# Mutating a minibinder against a glycosyl transferase domain

The surface covered by the binder was largely helical and hydrophobic, with scattered polar and charged side chains. It belonged to a glycosyl transferase family 3 domain-containing protein from an Actinomycetota bacterium.

Target sequence: MDRQVIGVSDPRVAPTVVGVLAARGAARAMVVTGSDGMDELTTTGPSTLHELRDGKVTTRQFDPAEVGLTPVEPAAIAGGDAAANAAIAERVLGGELGPHRDIVCLNAAAGLVVSGLVDDLVAGVESARASIDSGAARGALDRLVAVCAELAQ

Starting binder, a 64-residue miniprotein with three helices: SEEEKRELAERIYERLREEFRDEDAGLIAFFVIFYIASQYMAIVKGLGEEGLEALRRFVQEFLS

Structure prediction before any mutation:
Amino acid sequence: MDRQVIGVSDPRVAPTVVGVLAARGAARAMVVTGSDGMDELTTTGPSTLHELRDGKVTTRQFDPAEVGLTPVEPAAIAGGDAAANAAIAERVLGGELGPHRDIVCLNAAAGLVVSGLVDDLVAGVESARASIDSGAARGALDRLVAVCAELAQ
Amino acid sequence: SEEEKRELAERIYERLREEFRDEDAGLIAFFVIFYIASQYMAIVKGLGEEGLEALRRFVQEFLS
């Protein structure tokens, strides 16, 4: 893979992961570790962000305040069983404001940055929010579900 | 069979590629959907394993 977002829960492992990607000549990568042990960008506190770009690795702390978010308690972003998680996903796609929306948009933004569709996490979060709020994300999912149903016949 | 599932995921992926490859809003939308599924480790209703695999592959293509 030439471009990747990789979450790593153990911060001692993250530098090795990004170093391997750099040695393999990846064009872009983000290796992320939440301060709470999450293997994604977290909204409960800062995350460590190792970014590979143009053969160069930079490491920094990412604060949710950079995208206008105030840290939340871990319970606010907790999932549940399959039914609870499906319900959360439906509410986020429907535009429900709150911590589930925020962490989704933040982590989608990482993918958008690494893909080159946006320049930074601020622009990525704005684009992810706009996709949800315009109905584009819901519409794309509905289309994908329709394609799945059609081709499964 | 695993082969039938793989073929179905491939057909779904090809359809997504045909419909959305040159549309930035569609690409952004699929990144959002992919990270919803990843964040909650859940198959959204009606998507199935083959649809999720096709979605994963489609998103991954724009990372290559």

The binder's second helix lay across the middle of this surface, its first ran beside the target's C-terminal helix, and its third reached the target's N-terminus. All structures and binding effects here are computed estimates that only experiments could confirm. Each variant was built on the current lead, the best design up to that point, and every mutation was in the binder.

## 1. Positions 27, 29 and 55

Methionine in place of Leu27, valine in place of Ala29 and tyrosine in place of Leu55 shifted predicted binding sharply for the worse. Met27 kept the contact with target Leu117, and Val29 spread from target Ala137 to Ala136 and Ala140. However, Tyr55 lost target Leu144, and the binder's Phe30 left both that leucine and Ala140. The larger side chains may have disturbed neighboring packing.

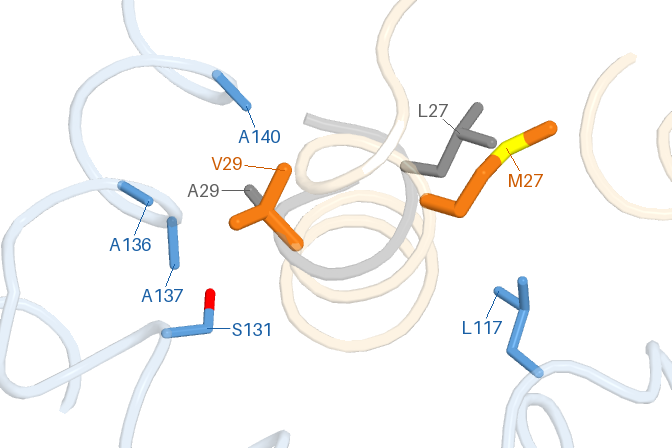
Valine in place of Ala29 and methionine in place of Leu27 near target Ala137 and Leu117, with old side chains gray, new ones orange and target residues blue. Only one of the repeated predictions is pictured each time, with dashes for its possible hydrogen bonds; the text goes by what most predictions agree on, which may be fewer bonds.

## 2. Positions 11, 27 and 30

The binder with lysine in place of Arg11, asparagine in place of Leu27 and arginine in place of Phe30 was predicted to be much weaker than the current lead. Asn27 still met target Leu117, but Lys11 only grazed target Leu151. Phe30 had covered target Ala140 and Leu144, whereas Arg30 found no lasting partner, plausibly because that nonpolar patch offered nothing to a charge.

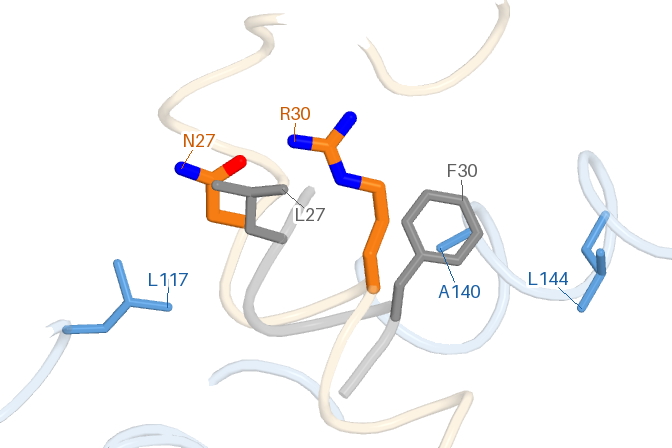
Arginine in place of Phe30 and asparagine in place of Leu27, with target Leu117, Ala140 and Leu144.

## 3. Positions 38, 39 and 63

With leucine in place of Ser38, lysine in place of Gln39 and methionine in place of Leu63, the modelled grip neither tightened nor loosened. Position 38 stayed clear of the target. Lys39 traded contact with target Ile103 for a salt bridge to target Glu40. Met63 kept the backbone hydrogen bond to target Arg3 and exchanged target Ser115 for Gln4. Gains and losses may have cancelled.

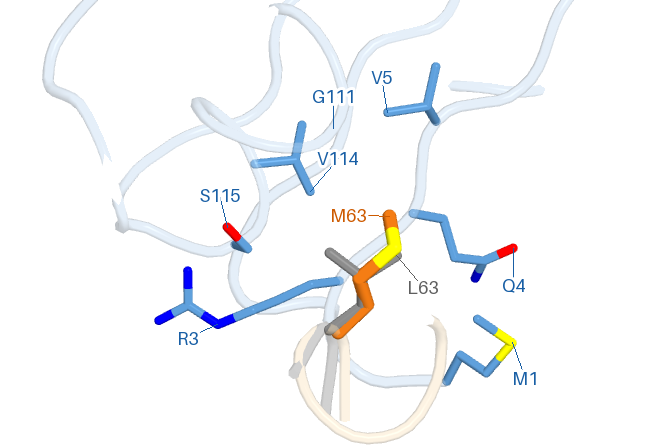
Methionine in place of Leu63, with target Arg3, Gln4 and Ser115.

## 4. Positions 11, 60 and 63

Tryptophan in place of Arg11, methionine in place of Gln60 and glutamate in place of Leu63 gave a predicted interface far poorer than the current lead's. Trp11 scarcely reached target Leu151, while Met60 retained target Met1. Glu63 stayed against target Arg3 but lost the backbone hydrogen bond to it, along with target Ser115. The binder's Phe31 also left target Leu117, so the losses were scattered and hard to assign.

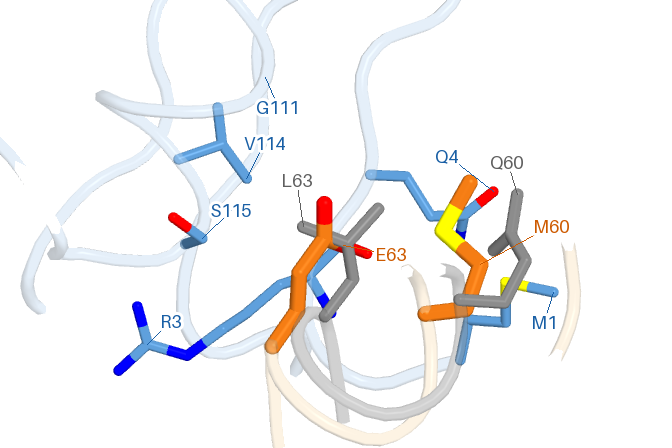
Glutamate in place of Leu63 and methionine in place of Gln60, with target Met1, Arg3 and Ser115.

## 5. Positions 27 and 39

With lysine in place of Leu27 and arginine in place of Gln39, binding was predicted to be better. Lys27 still lay against target Leu117. Arg39 kept glutamine's contact with target Ile103 and added a salt bridge to target Glu40 and a hydrogen bond to the backbone of target Ile77. Arginine's long stem and branched, hydrogen-bonding tip probably let it combine roles that Lys39 had not, although its effect was not isolated. Both mutations were carried forward in the new lead.

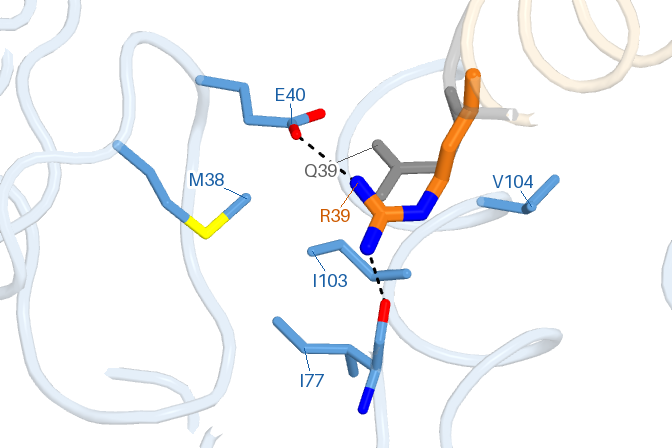
Arginine in place of Gln39, with target Glu40, Ile77 and Ile103.

## 6. Positions 12, 19 and 40

Alanine in place of Ile12, aspartate in place of Glu19 and leucine in place of Tyr40 amounted to a large predicted impairment. Ala12 only brushed target Cys148 and Leu151, where isoleucine had fitted closely. Asp19 preserved the salt bridge to target Arg143. Leu40 kept target Asn85 and Ile88 and gained Ala89, but lost both packing and hydrogen bonding with target His100. The smaller side chains at 12 and 40 probably left surface uncovered.

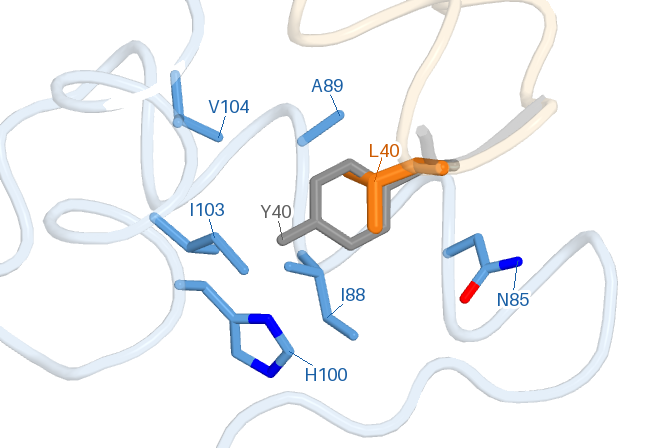
Leucine in place of Tyr40, with target Asn85, Ile88, Ala89 and His100.

## 7. Positions 16, 19 and 33

Methionine in place of Leu16, alanine in place of Glu19 and methionine in place of Ile33 moved computed binding in a strongly unfavorable direction. Met16 extended from target Leu144 to Arg143 and Val147, and Met33 kept target Ala140 and Leu141. Ala19 could not form the salt bridge to target Arg143. That loss may have mattered, as may the entropic cost of ordering flexible methionines.

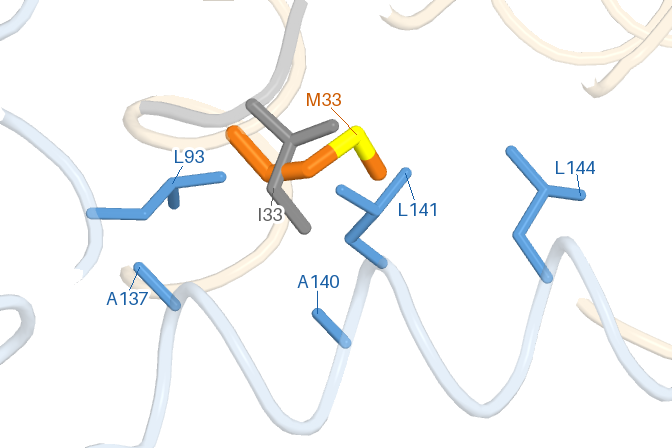
Methionine in place of Ile33, with target Ala140 and Leu141.

## 8. Positions 12 and 42

Carrying lysine in place of Ile12 and leucine in place of Ala42, the binder was expected to be far weaker. Lys12 still touched target Cys148 and Leu151, but brought a charge to a nonpolar patch. Nearby, the binder's Leu8 lost target Ala152 and its Arg11 lost target Leu151. In the loop after the second helix, Leu42 pressed against target Ala86 and Ala89, which alanine had only skimmed. Either the charge or the added bulk could have been responsible.

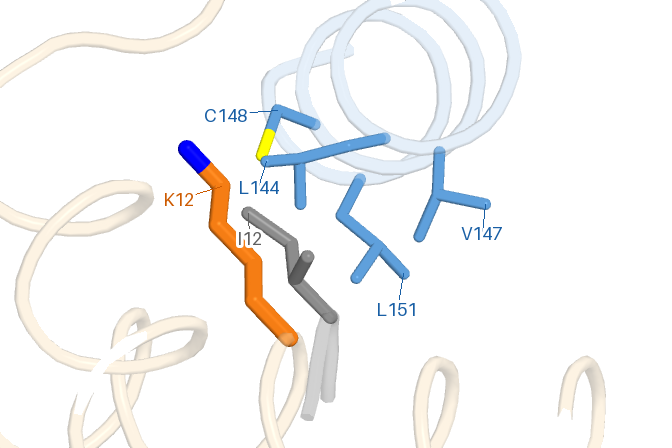
Lysine in place of Ile12, with target Cys148 and Leu151.

## 9. Positions 16 and 36

With tyrosine in place of Leu16 and leucine in place of Ile36, the predicted grip loosened greatly. Leu36 met the same target residues as isoleucine: Ala89, Val92, Leu93 and Val104. Tyr16 kept target Leu144 and added Arg143, while the binder's Phe20 lost that arginine and its Phe30 lost that leucine. The ring may have crowded its neighbors, though a poorer fit of Leu36 could not be excluded.

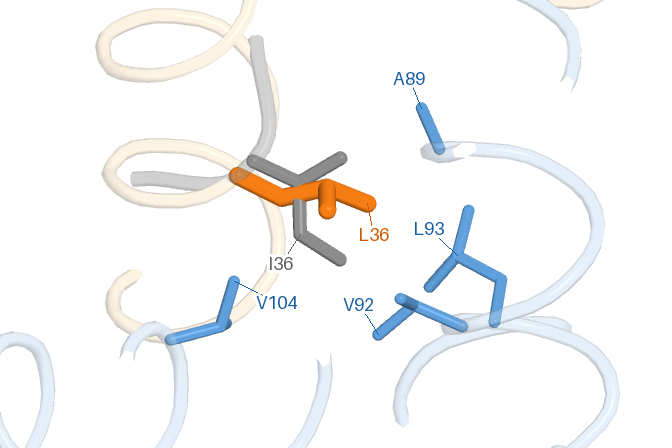
Leucine in place of Ile36, with target Ala89, Val92, Leu93 and Val104.

## 10. Positions 43, 45 and 47

Tyrosine in place of Ile43, asparagine in place of Lys45 and arginine in place of Leu47 made the computed interface much worse. Within this loop, Tyr43 gained only a glancing contact with target Ala82, and Asn45 settled against target Val145. Arg47 left target Leu144 for Cys148. Polar groups were probably a poor match for this hydrophobic stretch of the target's last helix.

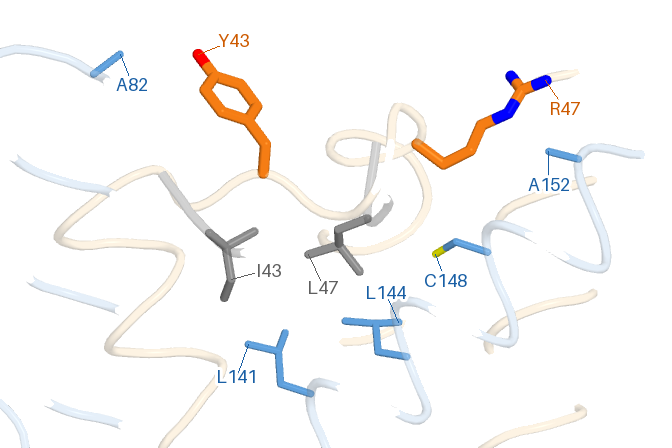
Tyrosine in place of Ile43 and arginine in place of Leu47, with target Ala82, Leu144 and Cys148.

## 11. Positions 35, 44 and 51

Given methionine in place of Tyr35, arginine in place of Val44 and asparagine in place of Gly51, binding was expected to be far poorer. Met35 gave up target Val104 and a hydrogen bond to target Glu40, keeping Asn107 and adding Ala108. Arg44 exchanged packing with target Leu141 for a salt bridge to target Glu90, but approached the like-charged target Arg138. Asn51 moved against target Leu144 and Cys148, perhaps displacing the binder's Leu47, which lost that leucine.

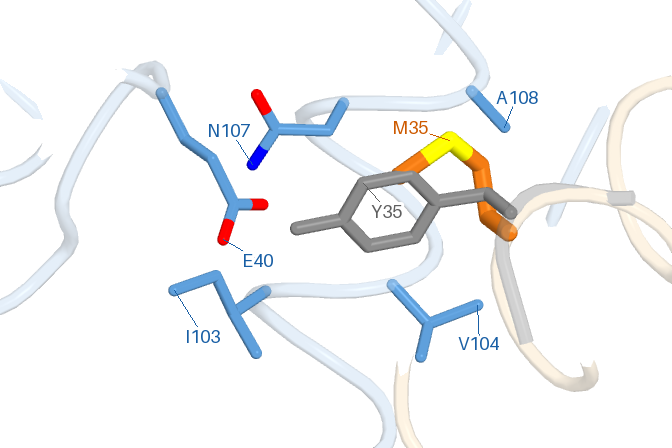
Methionine in place of Tyr35, with target Glu40, Val104, Asn107 and Ala108.

## 12. Positions 28 and 31

Leucine in place of Ile28 and tyrosine in place of Phe31 produced a predicted impairment. Leu28 preserved the contacts with target Leu112 and Ser127. Tyr31 held target Gly111 and Leu112 but lost Ser115 and Leu117. The added hydroxyl may have shifted the ring, since burying such a group without a partner is costly.

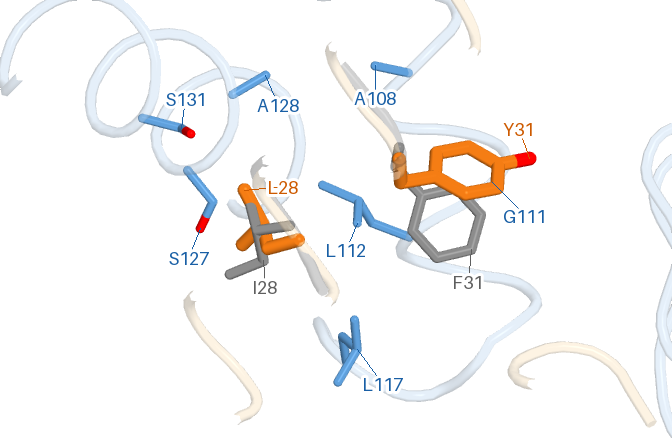
Tyrosine in place of Phe31 and leucine in place of Ile28, with target Gly111, Leu112, Leu117 and Ser127.

## 13. Positions 8, 27 and 47

Valine in place of Leu8, tyrosine in place of Lys27 and proline in place of Leu47 shifted modelled binding heavily for the worse. The shorter Val8 lost target Leu151 and Ala152, and Tyr27 hardly met target Leu117. Pro47 retained target Leu144, but its rigid backbone may have reshaped the loop, where the binder's Val44 lost target Leu141.

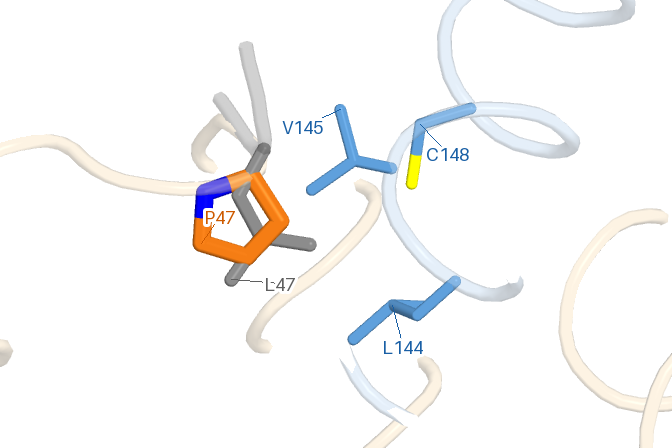
Proline in place of Leu47, with target Leu144, Val145 and Cys148.

## 14. Positions 47, 62 and 63

The binder with isoleucine in place of Leu47, leucine in place of Phe62 and glutamate in place of Leu63 was predicted to be comparable to the current lead. Ile47 added target Val145 and Cys148 to Leu144, and position 62 remained marginal. Glu63 lost target Val114 and Ser115 but this time kept the backbone hydrogen bond to target Arg3. Glutamate alone therefore seemed an unlikely explanation for variant 4.

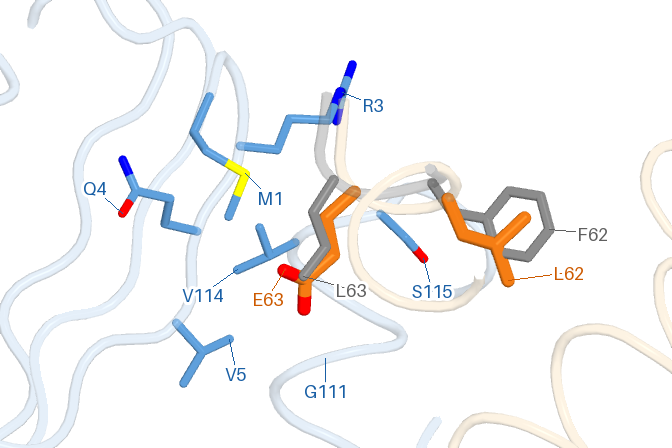
Glutamate in place of Leu63 and leucine in place of Phe62, with target Arg3, Val114 and Ser115.

## 15. Positions 35, 41 and 45

With isoleucine in place of Tyr35, glycine in place of Met41 and leucine in place of Lys45, the predicted grip tightened. Ile35 gave up the hydrogen bond to target Glu40 but, unlike Met35, held target Val104 alongside Asn107 and Ala108. Position 41 had no stable contact before or after. Lys45 had only grazed target Val145, whereas Leu45 covered target Leu141, and the binder's Val44 moved from that leucine to target Ala82, Asn85 and Ala86.

Glycine's flexibility may have let the loop settle more nonpolar surface against the target, though credit could not be divided. All three mutations were carried forward in the new lead.

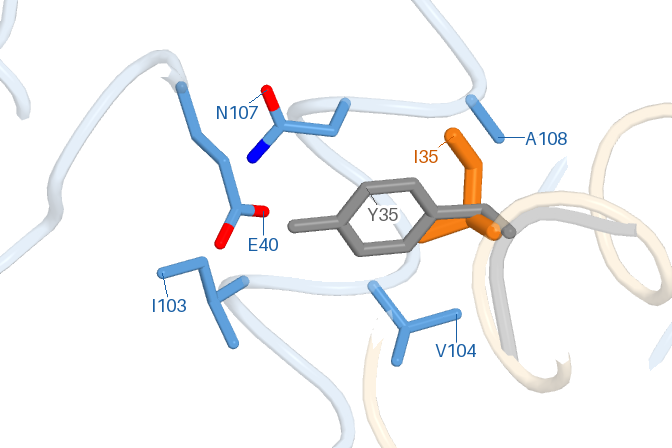
Isoleucine in place of Tyr35, with target Glu40, Val104, Asn107 and Ala108.

## 16. Positions 11 and 31

Tryptophan in place of Arg11 and leucine in place of Phe31 yielded a poorer predicted interface than the current lead's. Trp11 maintained contact with target Leu151. Leu31 kept target Gly111 and Leu112 but, like Tyr31, lost Ser115, and the binder's Leu63 left target Val114. Leucine was perhaps too small to fill the ring's space.

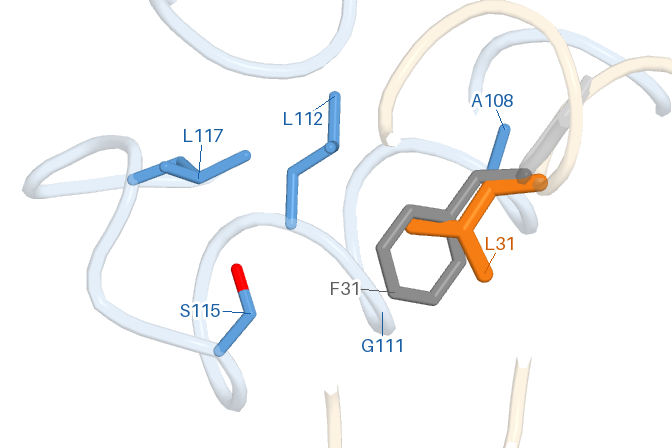
Leucine in place of Phe31, with target Gly111, Leu112 and Ser115.

## 17. Positions 19 and 35

With lysine in place of Glu19 and valine in place of Ile35, binding was predicted to be poorer. Val35 retained target Val104, Asn107 and Ala108, albeit with a smaller side chain. Lys19 lost the salt bridge to target Arg143 and found no substitute. The charge reversal was the more visible explanation, since lysine and arginine repel.

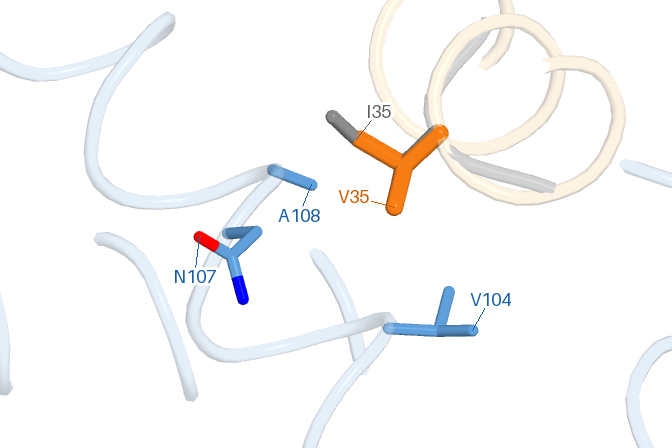
Valine in place of Ile35, with target Val104, Asn107 and Ala108.

## 18. Positions 40 and 63

Phenylalanine in place of Tyr40 and histidine in place of Leu63 were a predicted wash, leaving the lead unchanged. Phe40 lost the hydrogen bonds to target Asn85 and His100 but still lay against both, and against Ile88. Since Leu40 had lost His100 altogether, the ring may have mattered more than the hydroxyl. His63 let go of the target, suggesting that this end of the binder contributed little.

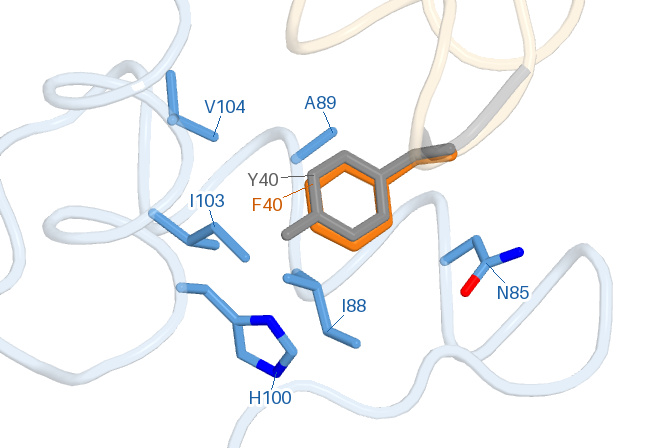
Phenylalanine in place of Tyr40, with target Asn85, Ile88 and His100.

## 19. Positions 31, 46 and 55

Threonine in place of Phe31, arginine in place of Gly46 and alanine in place of Leu55 shifted predicted binding unfavorably. Thr31 kept target Leu112 and reached Ala108 but lost Gly111 and Ser115, probably underfilling the site. Arg46 leaned on target Val145, and position 55 remained at the fringe of target Leu144. The binder's Leu63 also lost its backbone hydrogen bond to target Arg3.

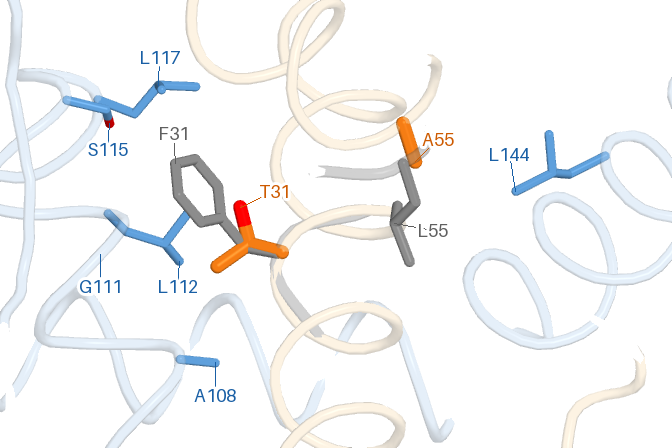
Threonine in place of Phe31 and alanine in place of Leu55, with target Gly111, Leu112, Ser115 and Leu144.

## The final design

Variant 15 was the best overall, carrying Lys27, Ile35, Arg39, Gly41 and Leu45. Its interface was modelled with confidence, and its predicted binding was far better than the starting binder's.

Final sequence: SEEEKRELAERIYERLREEFRDEDAGKIAFFVIFIIASRYGAIVLGLGEEGLEALRRFVQEFLS

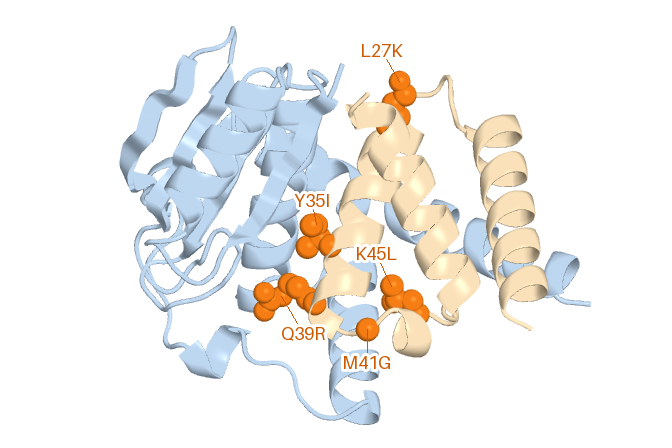
The final complex, with the target pale blue, the binder pale orange and side chains that differ from the start as orange spheres.

## What this target wants from a binder

Because mutations always came in groups, preferences at single positions remained inferences. The predictions favored a hydrophobic second helix, with binder Ile28, Val32, Ile33, Ile35 and Ile36 supplying branched side chains and Phe30, Phe31 and position 40 supplying rings. Along the target's last helix, they favored aliphatic residues at binder positions 8, 12, 16, 45 and 47, with glycine at 41 in the loop.

Charge was favored where it had a well-placed partner: binder Arg39 with target Glu40, and an acid at binder position 19 with target Arg143. Binder position 63 tolerated varied chemistry.

The predictions argued against charges at binder positions 12, 30, 44 and 47, shorter side chains at 8 and 12, extra bulk at 16, and any tested replacement of Phe31. A new salt bridge was not enough in itself, and looked most useful when the surrounding packing survived.